# A minibinder against the Colossusvirus methyltransferase

The binder covers a mixed surface of the Colossusvirus methyltransferase: a helix with exposed hydrophobic side chains, and neighbouring strands and loops that combine aromatic and charged residues. All structures here are computed, as is every judgement that a swap strengthens or weakens binding, and nothing is measured.

Target: MATYEAHKARLVDVPEGVSGNWRVEKFFAKRSASSIMDELRGRGLPEGTYTRLANDTERCFMSDTPAEYRDAMWFIGAAKGDILISGLGLGMVVKALLQKPEITSITILELSKDVINLVAPTYPDPRVRIIHADCRTWKADRKFDYAWHDIWAEVSLDDLPEMQLLRRRYAKAMKAPQRQYVWGEDLINRGRR

Starting binder: HESERERLFRRLAELSPEDLEIIHRRLPGRRVVRYGGSEESLTEEELEIVRRAYDEVMRRRAA

The two are predicted to dock like this:
Amino acid sequence: MATYEAHKARLVDVPEGVSGNWRVEKFFAKRSASSIMDELRGRGLPEGTYTRLANDTERCFMSDTPAEYRDAMWFIGAAKGDILISGLGLGMVVKALLQKPEITSITILELSKDVINLVAPTYPDPRVRIIHADCRTWKADRKFDYAWHDIWAEVSLDDLPEMQLLRRRYAKAMKAPQRQYVWGEDLINRGRR
Amino acid sequence: HESERERLFRRLAELSPEDLEIIHRRLPGRRVVRYGGSEESLTEEELEIVRRAYDEVMRRRAA
Repeated sequence: MATYEAHKARLVDVPEGVSGNWRVEKFFAKRSASSIMDELRGRGLPEGTYTRLANDTERCFMSDTPAEYRDAMWFIGAAKGDILISGLGLGMVVKALLQKPEITSITILELSKDVINLVAPTYPDPRVRIIHADCRTWKADRKFDYAWHDIWAEVSLDDLPEMQLLRRRYAKAMKAPQRQYVWGEDLINRGRR
Repeated sequence: HESERERLFRRLAELSPEDLEIIHRRLPGRRVVRYGGSEESLTEEELEIVRRAYDEVMRRRAA
């Protein structure tokens, strides 16, 4: 398990705020009886302060916790060149990519203007382009080296068809096959067995 | 009277993060959720897996 200090550099700098039905909150995590379910699902975290993105229906749509970083870690490690991202979230993946000089550009599709309002100002780097768009309908006009798709608060077997539709939608926009990564897809496929 | 589920969770809360990770690895992945994002309970099948894994952890410590 990562310590808080080992994870601290990965935390986002997105300030607290409210825009429409969306909000960014800092929260203090402390191990308690109420957090045991998170630990049993492999989502436990060291004591400390974290950031979450929430809305009226989802208490945590996304966070900068160690488990969420771990979910994206293989993508972050593999990514280079021109990147496509579905879903801005808190931009933890964007922050990690910006540490890599081999990243040439990052194009991010975000459905919610409110999420853009809350989060985009934290990432002014000229390599970052945030587009208010639905990734299910946006038409790529260039090729990308790698893609990361993360548009759900949680995923299960019921989401696999949509994940495959996204993969198919962007397959011809990828410079090389097999360079698309989808949040949670590997774990769900293993659980099918 | 405390339910069987409540008793198990209270005992799980006494374990180290390392021991809880052992138990987590025994559970099949059915959903991927965010921290604090779901209140979904364990199924009876999952609960039995957790109970057996807990007993194994405690046997190792008692030896």

Binder helices 1 and 2 lie against target I36, M37 and L40, while a long binder loop reaches toward target E68, D150 and W183. Each mutant is made from the running best and compared with it. Swaps always refer to the binder.

## G36S + S38G

Loop residue G36 hydrogen-bonds through its backbone to target D38 and R59, while S38 only grazes target R59 and E154. The pair is predicted to destabilize the complex.

S36 adds a side-chain hydrogen bond to target D38 but drops the bond to R59, and G38 bonds to the backbone of target S34. Binder L12 and A13 lose contact with target I36, which may outweigh the polar gains. The starting design remains the running best.

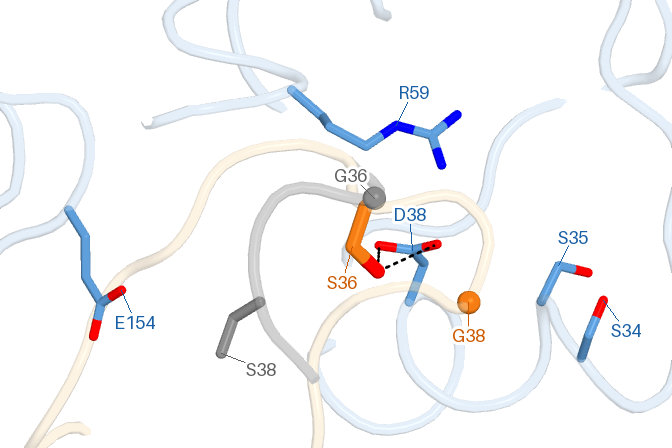
G36S + S38G near target S34, D38, R59 and E154, with old side chains in gray, new ones in orange and target residues in blue. Each close-up shows one of several predicted models, with close polar atoms joined by dashes; the text follows the consensus of the predictions, so the two can differ.

## L15N + L27M

The backbone of L15, just after helix 1, bonds to target R31, and L27, just after helix 2, rests on target L40. In the model, this mutant appears to impair binding severely.

No reliable pose emerges, so new contacts cannot be read. Asparagine may remove hydrophobic support between the helices, or the more flexible methionine may fit poorly. Both swaps are dropped.

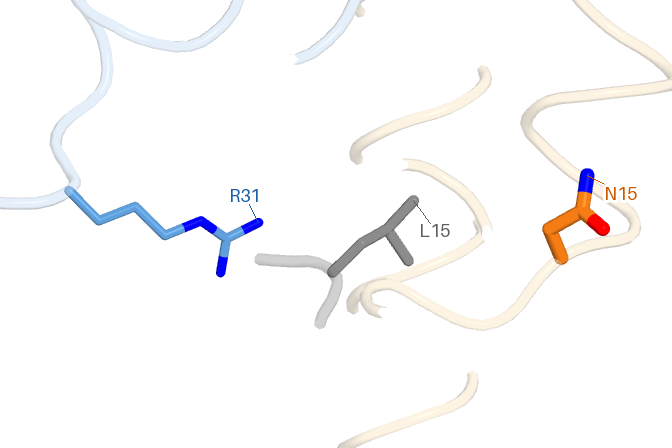
L15N beside target R31, laid onto the earlier design's pose.

## S16E + I23E

S16 barely reaches target R31, and I23 in helix 2 leans on target L40. Predicted affinity falls sharply.

The model cannot place this mutant with confidence. A carboxylate against a leucine is plausibly costly because it sheds water without finding a partner, though S16E may contribute. Neither is kept.

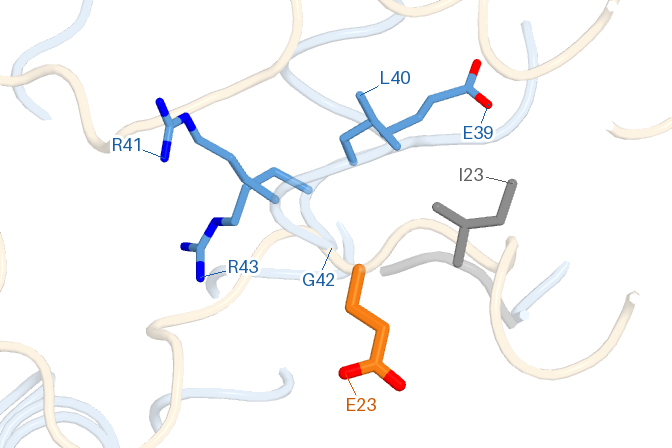
I23E laid onto the earlier design's pose, near target E39, L40, R41, G42 and R43.

## F9M + H24R

F9 in helix 1 contacts target I36 and M37. H24 in helix 2 lies against target L40, R41 and G42 and bonds to the backbone of L40 and G42. The computed effect on binding is favorable.

M9 retains only target I36 and R24 only target L40, while binder Y35 gains target A29 and R43. The swapped positions lose contacts, so they do not explain the gain, although flexible side chains may let the loop settle better. This mutant becomes the running best.

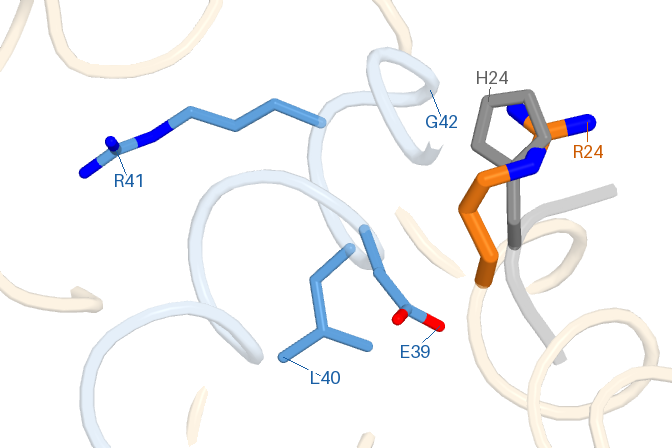
H24R beside target E39, L40, R41 and G42.

## R30D + E40V

Loop residue R30 skims the target around L157, G191 and R192, and the backbone of E40 bonds to target R41. The swaps are predicted to destabilize the complex greatly.

There is no dependable pose to inspect. Charge reversal or a branched valine could disturb the loop's shape, but the cause is unresolved. The running best stands.

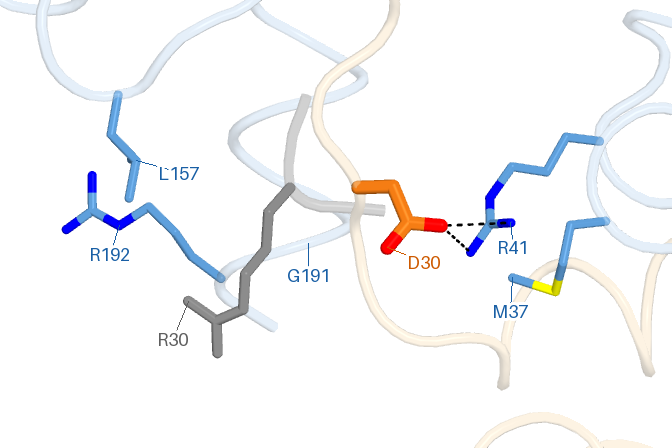
R30D with target M37, R41, L157, G191 and R192.

## M9F + S38V

M9 touches target I36, and the backbone of S38 now bonds to target R41. This mutant appears to bind less well in the model.

F9 regains target M37 and V38 meets target E154, but the backbones of binder residues 38 and 40 both lose their bonds to target R41. Valine may restrict this turn, although its effect cannot be separated from that of M9F. Both are set aside.

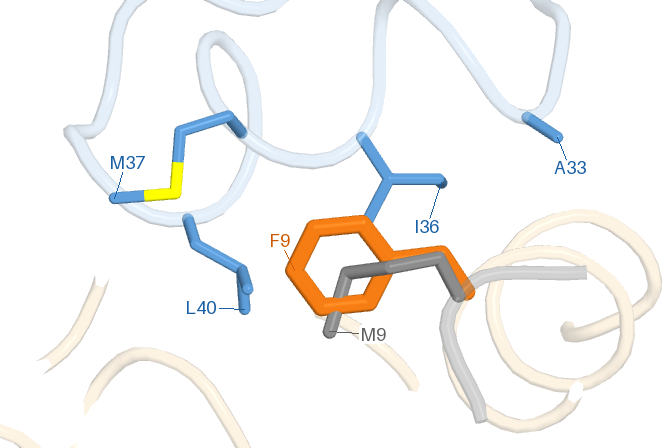
M9F near target A33, I36, M37 and L40.

## A13F + L42P

A13 in helix 1 sits close to target R31, S32, A33 and I36 with little contact, and loop residue L42 lies on target M37. Predicted affinity improves.

F13 covers target R31, S32 and A33, and P42 stays on M37. Binder I23 and E46 pick up target L40 and M37 respectively, though binder L15 and S38 each lose a backbone bond. The ring probably fills vacant space, and proline may stiffen the approach to helix 3. Both swaps enter the running best, and the credit is shared.

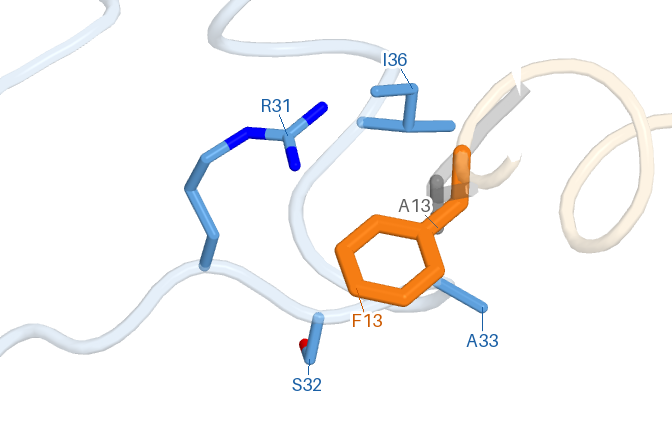
A13F beside target R31, S32, A33 and I36.

## L20H + R30K

L20 in helix 2 rests on target I36, while R30 brushes the target around V155 and I188. The calculation lists the effect on binding as unfavorable.

H20 reaches target I36 and L40, and K30 remains peripheral. Some contacts appear elsewhere, but binder V32 loses target I188 and binder R34 loses target C60. A polar ring may suit the hydrophobic patch less well than leucine. The running best is unchanged.

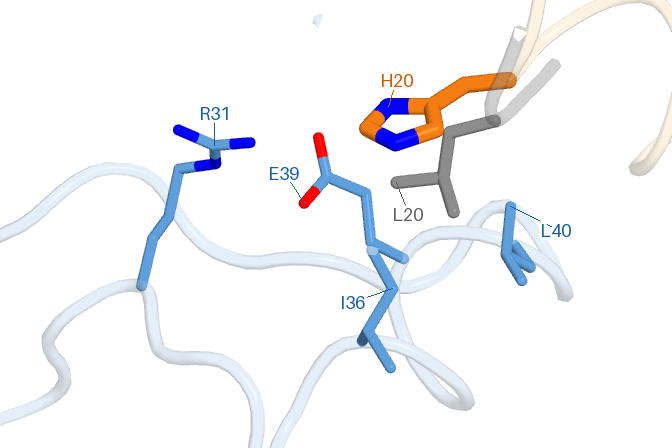
L20H near target R31, I36, E39 and L40.

## L20W + L27V

L20 and L27 contact target I36 and L40 respectively. The predicted outcome is a much less stable complex.

No trustworthy pose results. Both replacements are hydrophobic, so shape may be the problem: tryptophan could crowd the helix and valine could fall short. Both leucines stay.

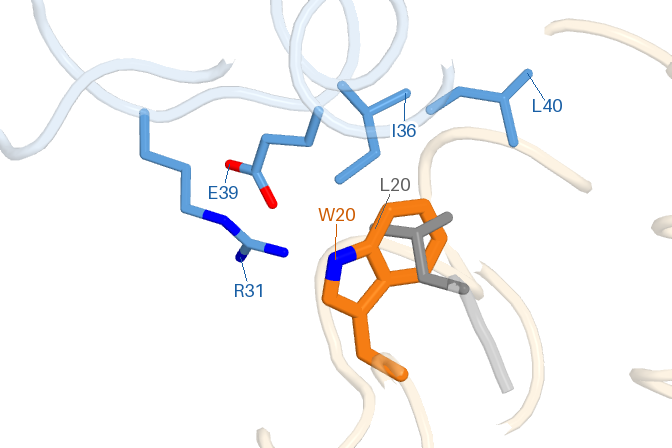
L20W with target R31, I36, E39 and L40.

## I23N + S38A

I23 lies against target L40, and the backbone of S38 here bonds to target R59. Modelled binding appears badly impaired.

The binder's position is uncertain. Together with the I23E mutant, this suggests that polar groups are unwelcome beside target L40, though each came with a second swap. The pair is discarded.

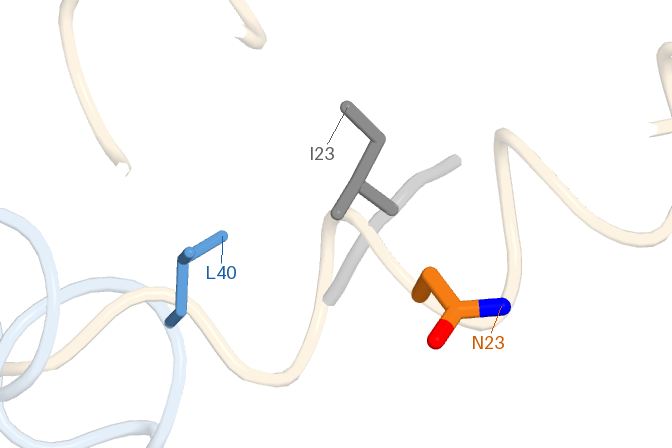
I23N beside target L40, laid onto the earlier design's pose.

## L20W + R34E

L20 touches target I36. Loop residue R34 lies among target C60, F61, M62 and W183, forms salt bridges with E68 and D150, and bonds to the backbone of F61, W152 and A153. Computed affinity drops steeply.

The model settles on no convincing pose. Glutamate would face two acids and could not donate arginine's hydrogen bonds. However, the other L20W mutant fares badly with R34 intact, so the charge reversal cannot take sole blame. Neither swap is retained.

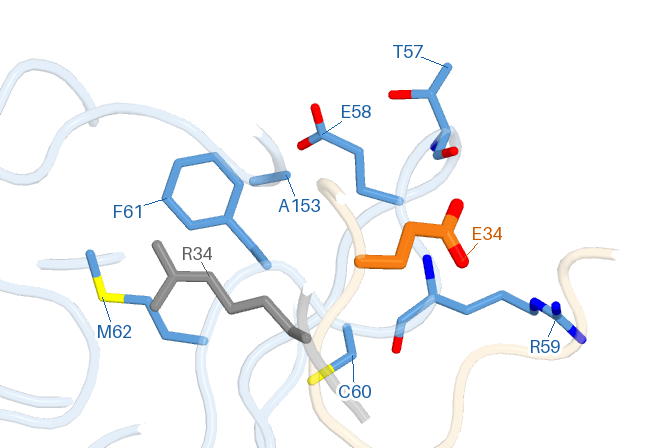
R34E laid onto the earlier design's pose, near target R59, C60, F61, M62 and A153.

## F13V + P42L

F13 covers target R31, S32 and A33, and P42 contacts target M37. The predicted effect on binding is unfavorable.

V13 keeps those neighbours and adds target I36 and a backbone bond to target R31, while L42 stays on M37. Binder M9 and I23, however, lose target M37 and L40 respectively. The ring, the proline or both may help seat the helices, and both remain.

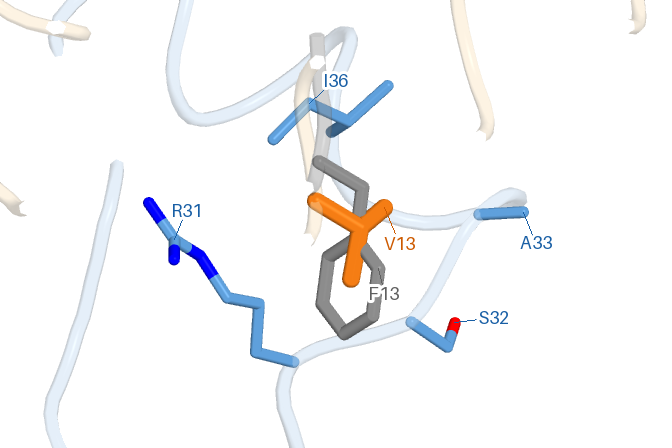
F13V beside target R31, S32, A33 and I36.

## G36S + S38G

These swaps now meet a background carrying M9, F13, R24 and P42, in which the backbones of G36 and S38 bond to target D38 and R59 respectively. The pair is predicted to stabilize the complex.

S36 bonds to target D38 through both side chain and backbone, joined by the backbones of G37 and G38. Binder L12 gains target L40, and binder V32 gains target G184. Glycine's flexibility may help the loop wrap the aspartate, and this time helix 1 keeps its hold, which could explain the reversal. The mutant becomes the running best.

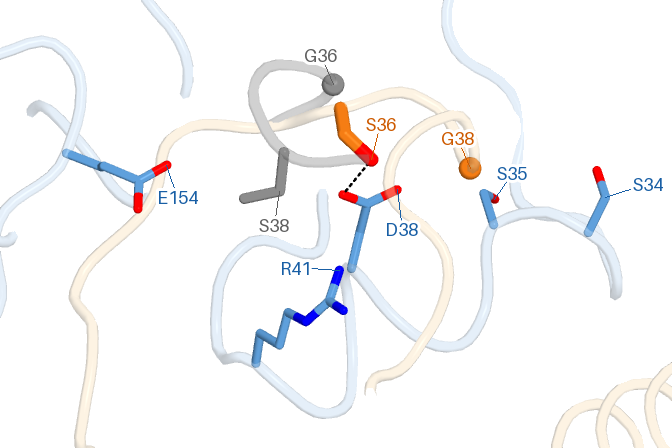
G36S + S38G near target S34, S35, D38, R41 and E154.

## F13Y + L20N

F13 spans target R31, S32, A33 and I36, and L20 also meets I36. In the model, the swaps appear to weaken binding.

Y13 reproduces the phenylalanine's contacts, but N20 hardly reaches the target, and binder V32 loses target G184 and I188. The short, polar asparagine is the likelier cause, though it is not isolated. The running best holds.

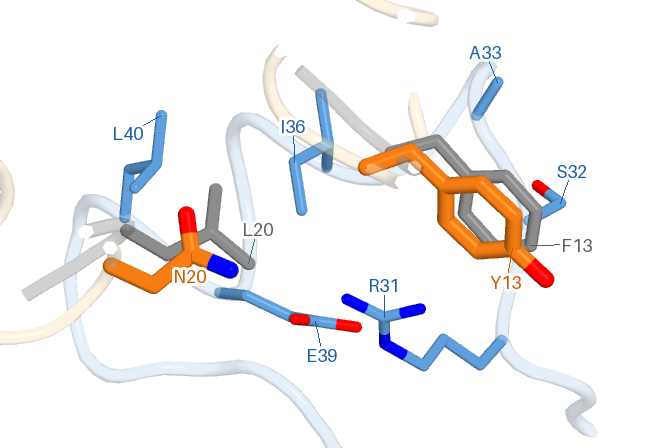
F13Y + L20N with target R31, S32, A33, I36, E39 and L40.

## E39Y + E46R

Loop residue E39 forms a salt bridge with target R59. E46 in helix 3 forms another with target R41 and touches target M37. Predicted affinity worsens greatly.

Y39 still lies against target R59 but has no charge to pair with it, and R46 brings a positive charge beside target R41. Binder E40 and S41 also lose their backbone bonds to R41. Lost charge complementarity is the probable reason, and both glutamates stay.

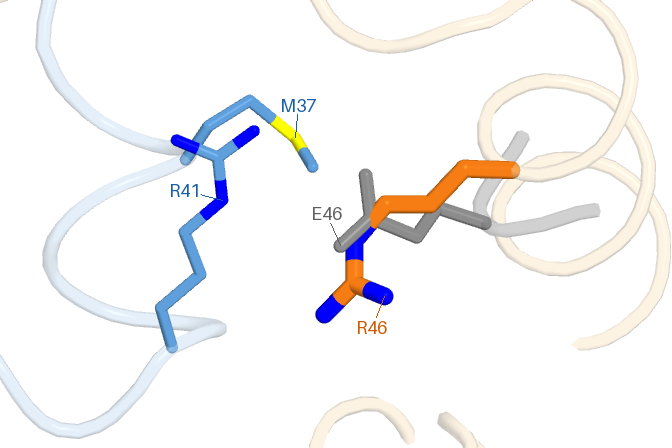
E46R beside target M37 and R41.

## R10K + R31W

R10 in helix 1 grazes target A33. Binder R31 forms a salt bridge with target E154, despite lying near the positive target R41. The computed effect on binding is strongly unfavorable.

K10 remains marginal. W31 rests on target R41 without the salt bridge, and binder V32 loses target W183, G184 and I188. The bulky ring probably displaces the loop, although R10K is not tested alone. Both are dropped.

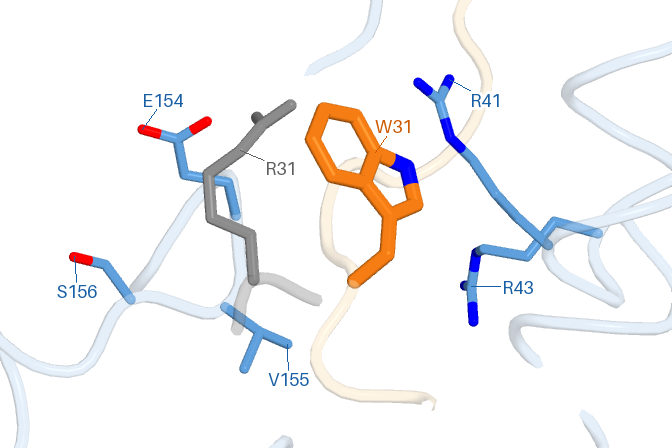
R31W near target R41, R43, E154, V155 and S156.

## What the target wants

The best design overall carries F9M + A13F + H24R + G36S + S38G + L42P. It is predicted to bind far better than the start, and its modelled interface is confident.

Final binder: HESERERLMRRLFELSPEDLEIIRRRLPGRRVVRYSGGEESPTEEELEIVRRAYDEVMRRRAA

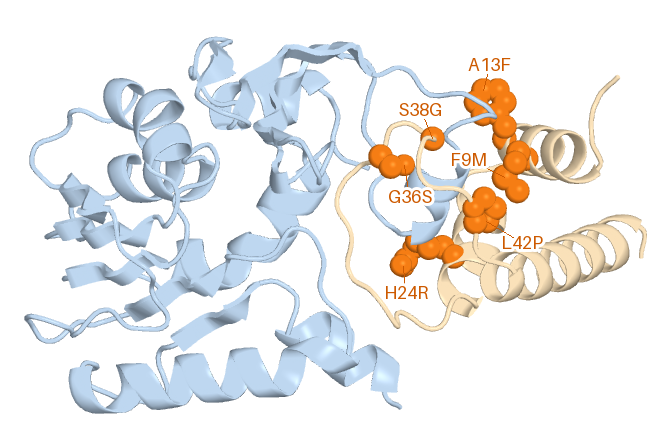
The final complex, with the target in pale blue, the binder in pale orange and side chains that differ from the start as orange spheres.

The predictions favor hydrophobic cover for target I36, M37 and L40, supplied by binder M9, L12, L20, I23, L27, P42 and V50, with F13 extending it over target R31 to A33. In the loop, binder V32 pairs with the backbone of target V155 and nestles against W183, L187 and I188, while binder Y35 meets target F27 and L45.

They also favor matched charges: binder R34 with target E68 and D150, binder R31 with target E154, binder E39 with target R59, and binder E46 with target R41. A small, flexible S36–G37–G38 turn suits target D38, but is favored only with the earlier retained swaps in place.

The models argue against polar residues at binder positions 20 and 23, tryptophan at 20 or 31, replacing L27, and removing or reversing the paired charges. Because every mutant carries two swaps, these preferences for individual positions remain inferences.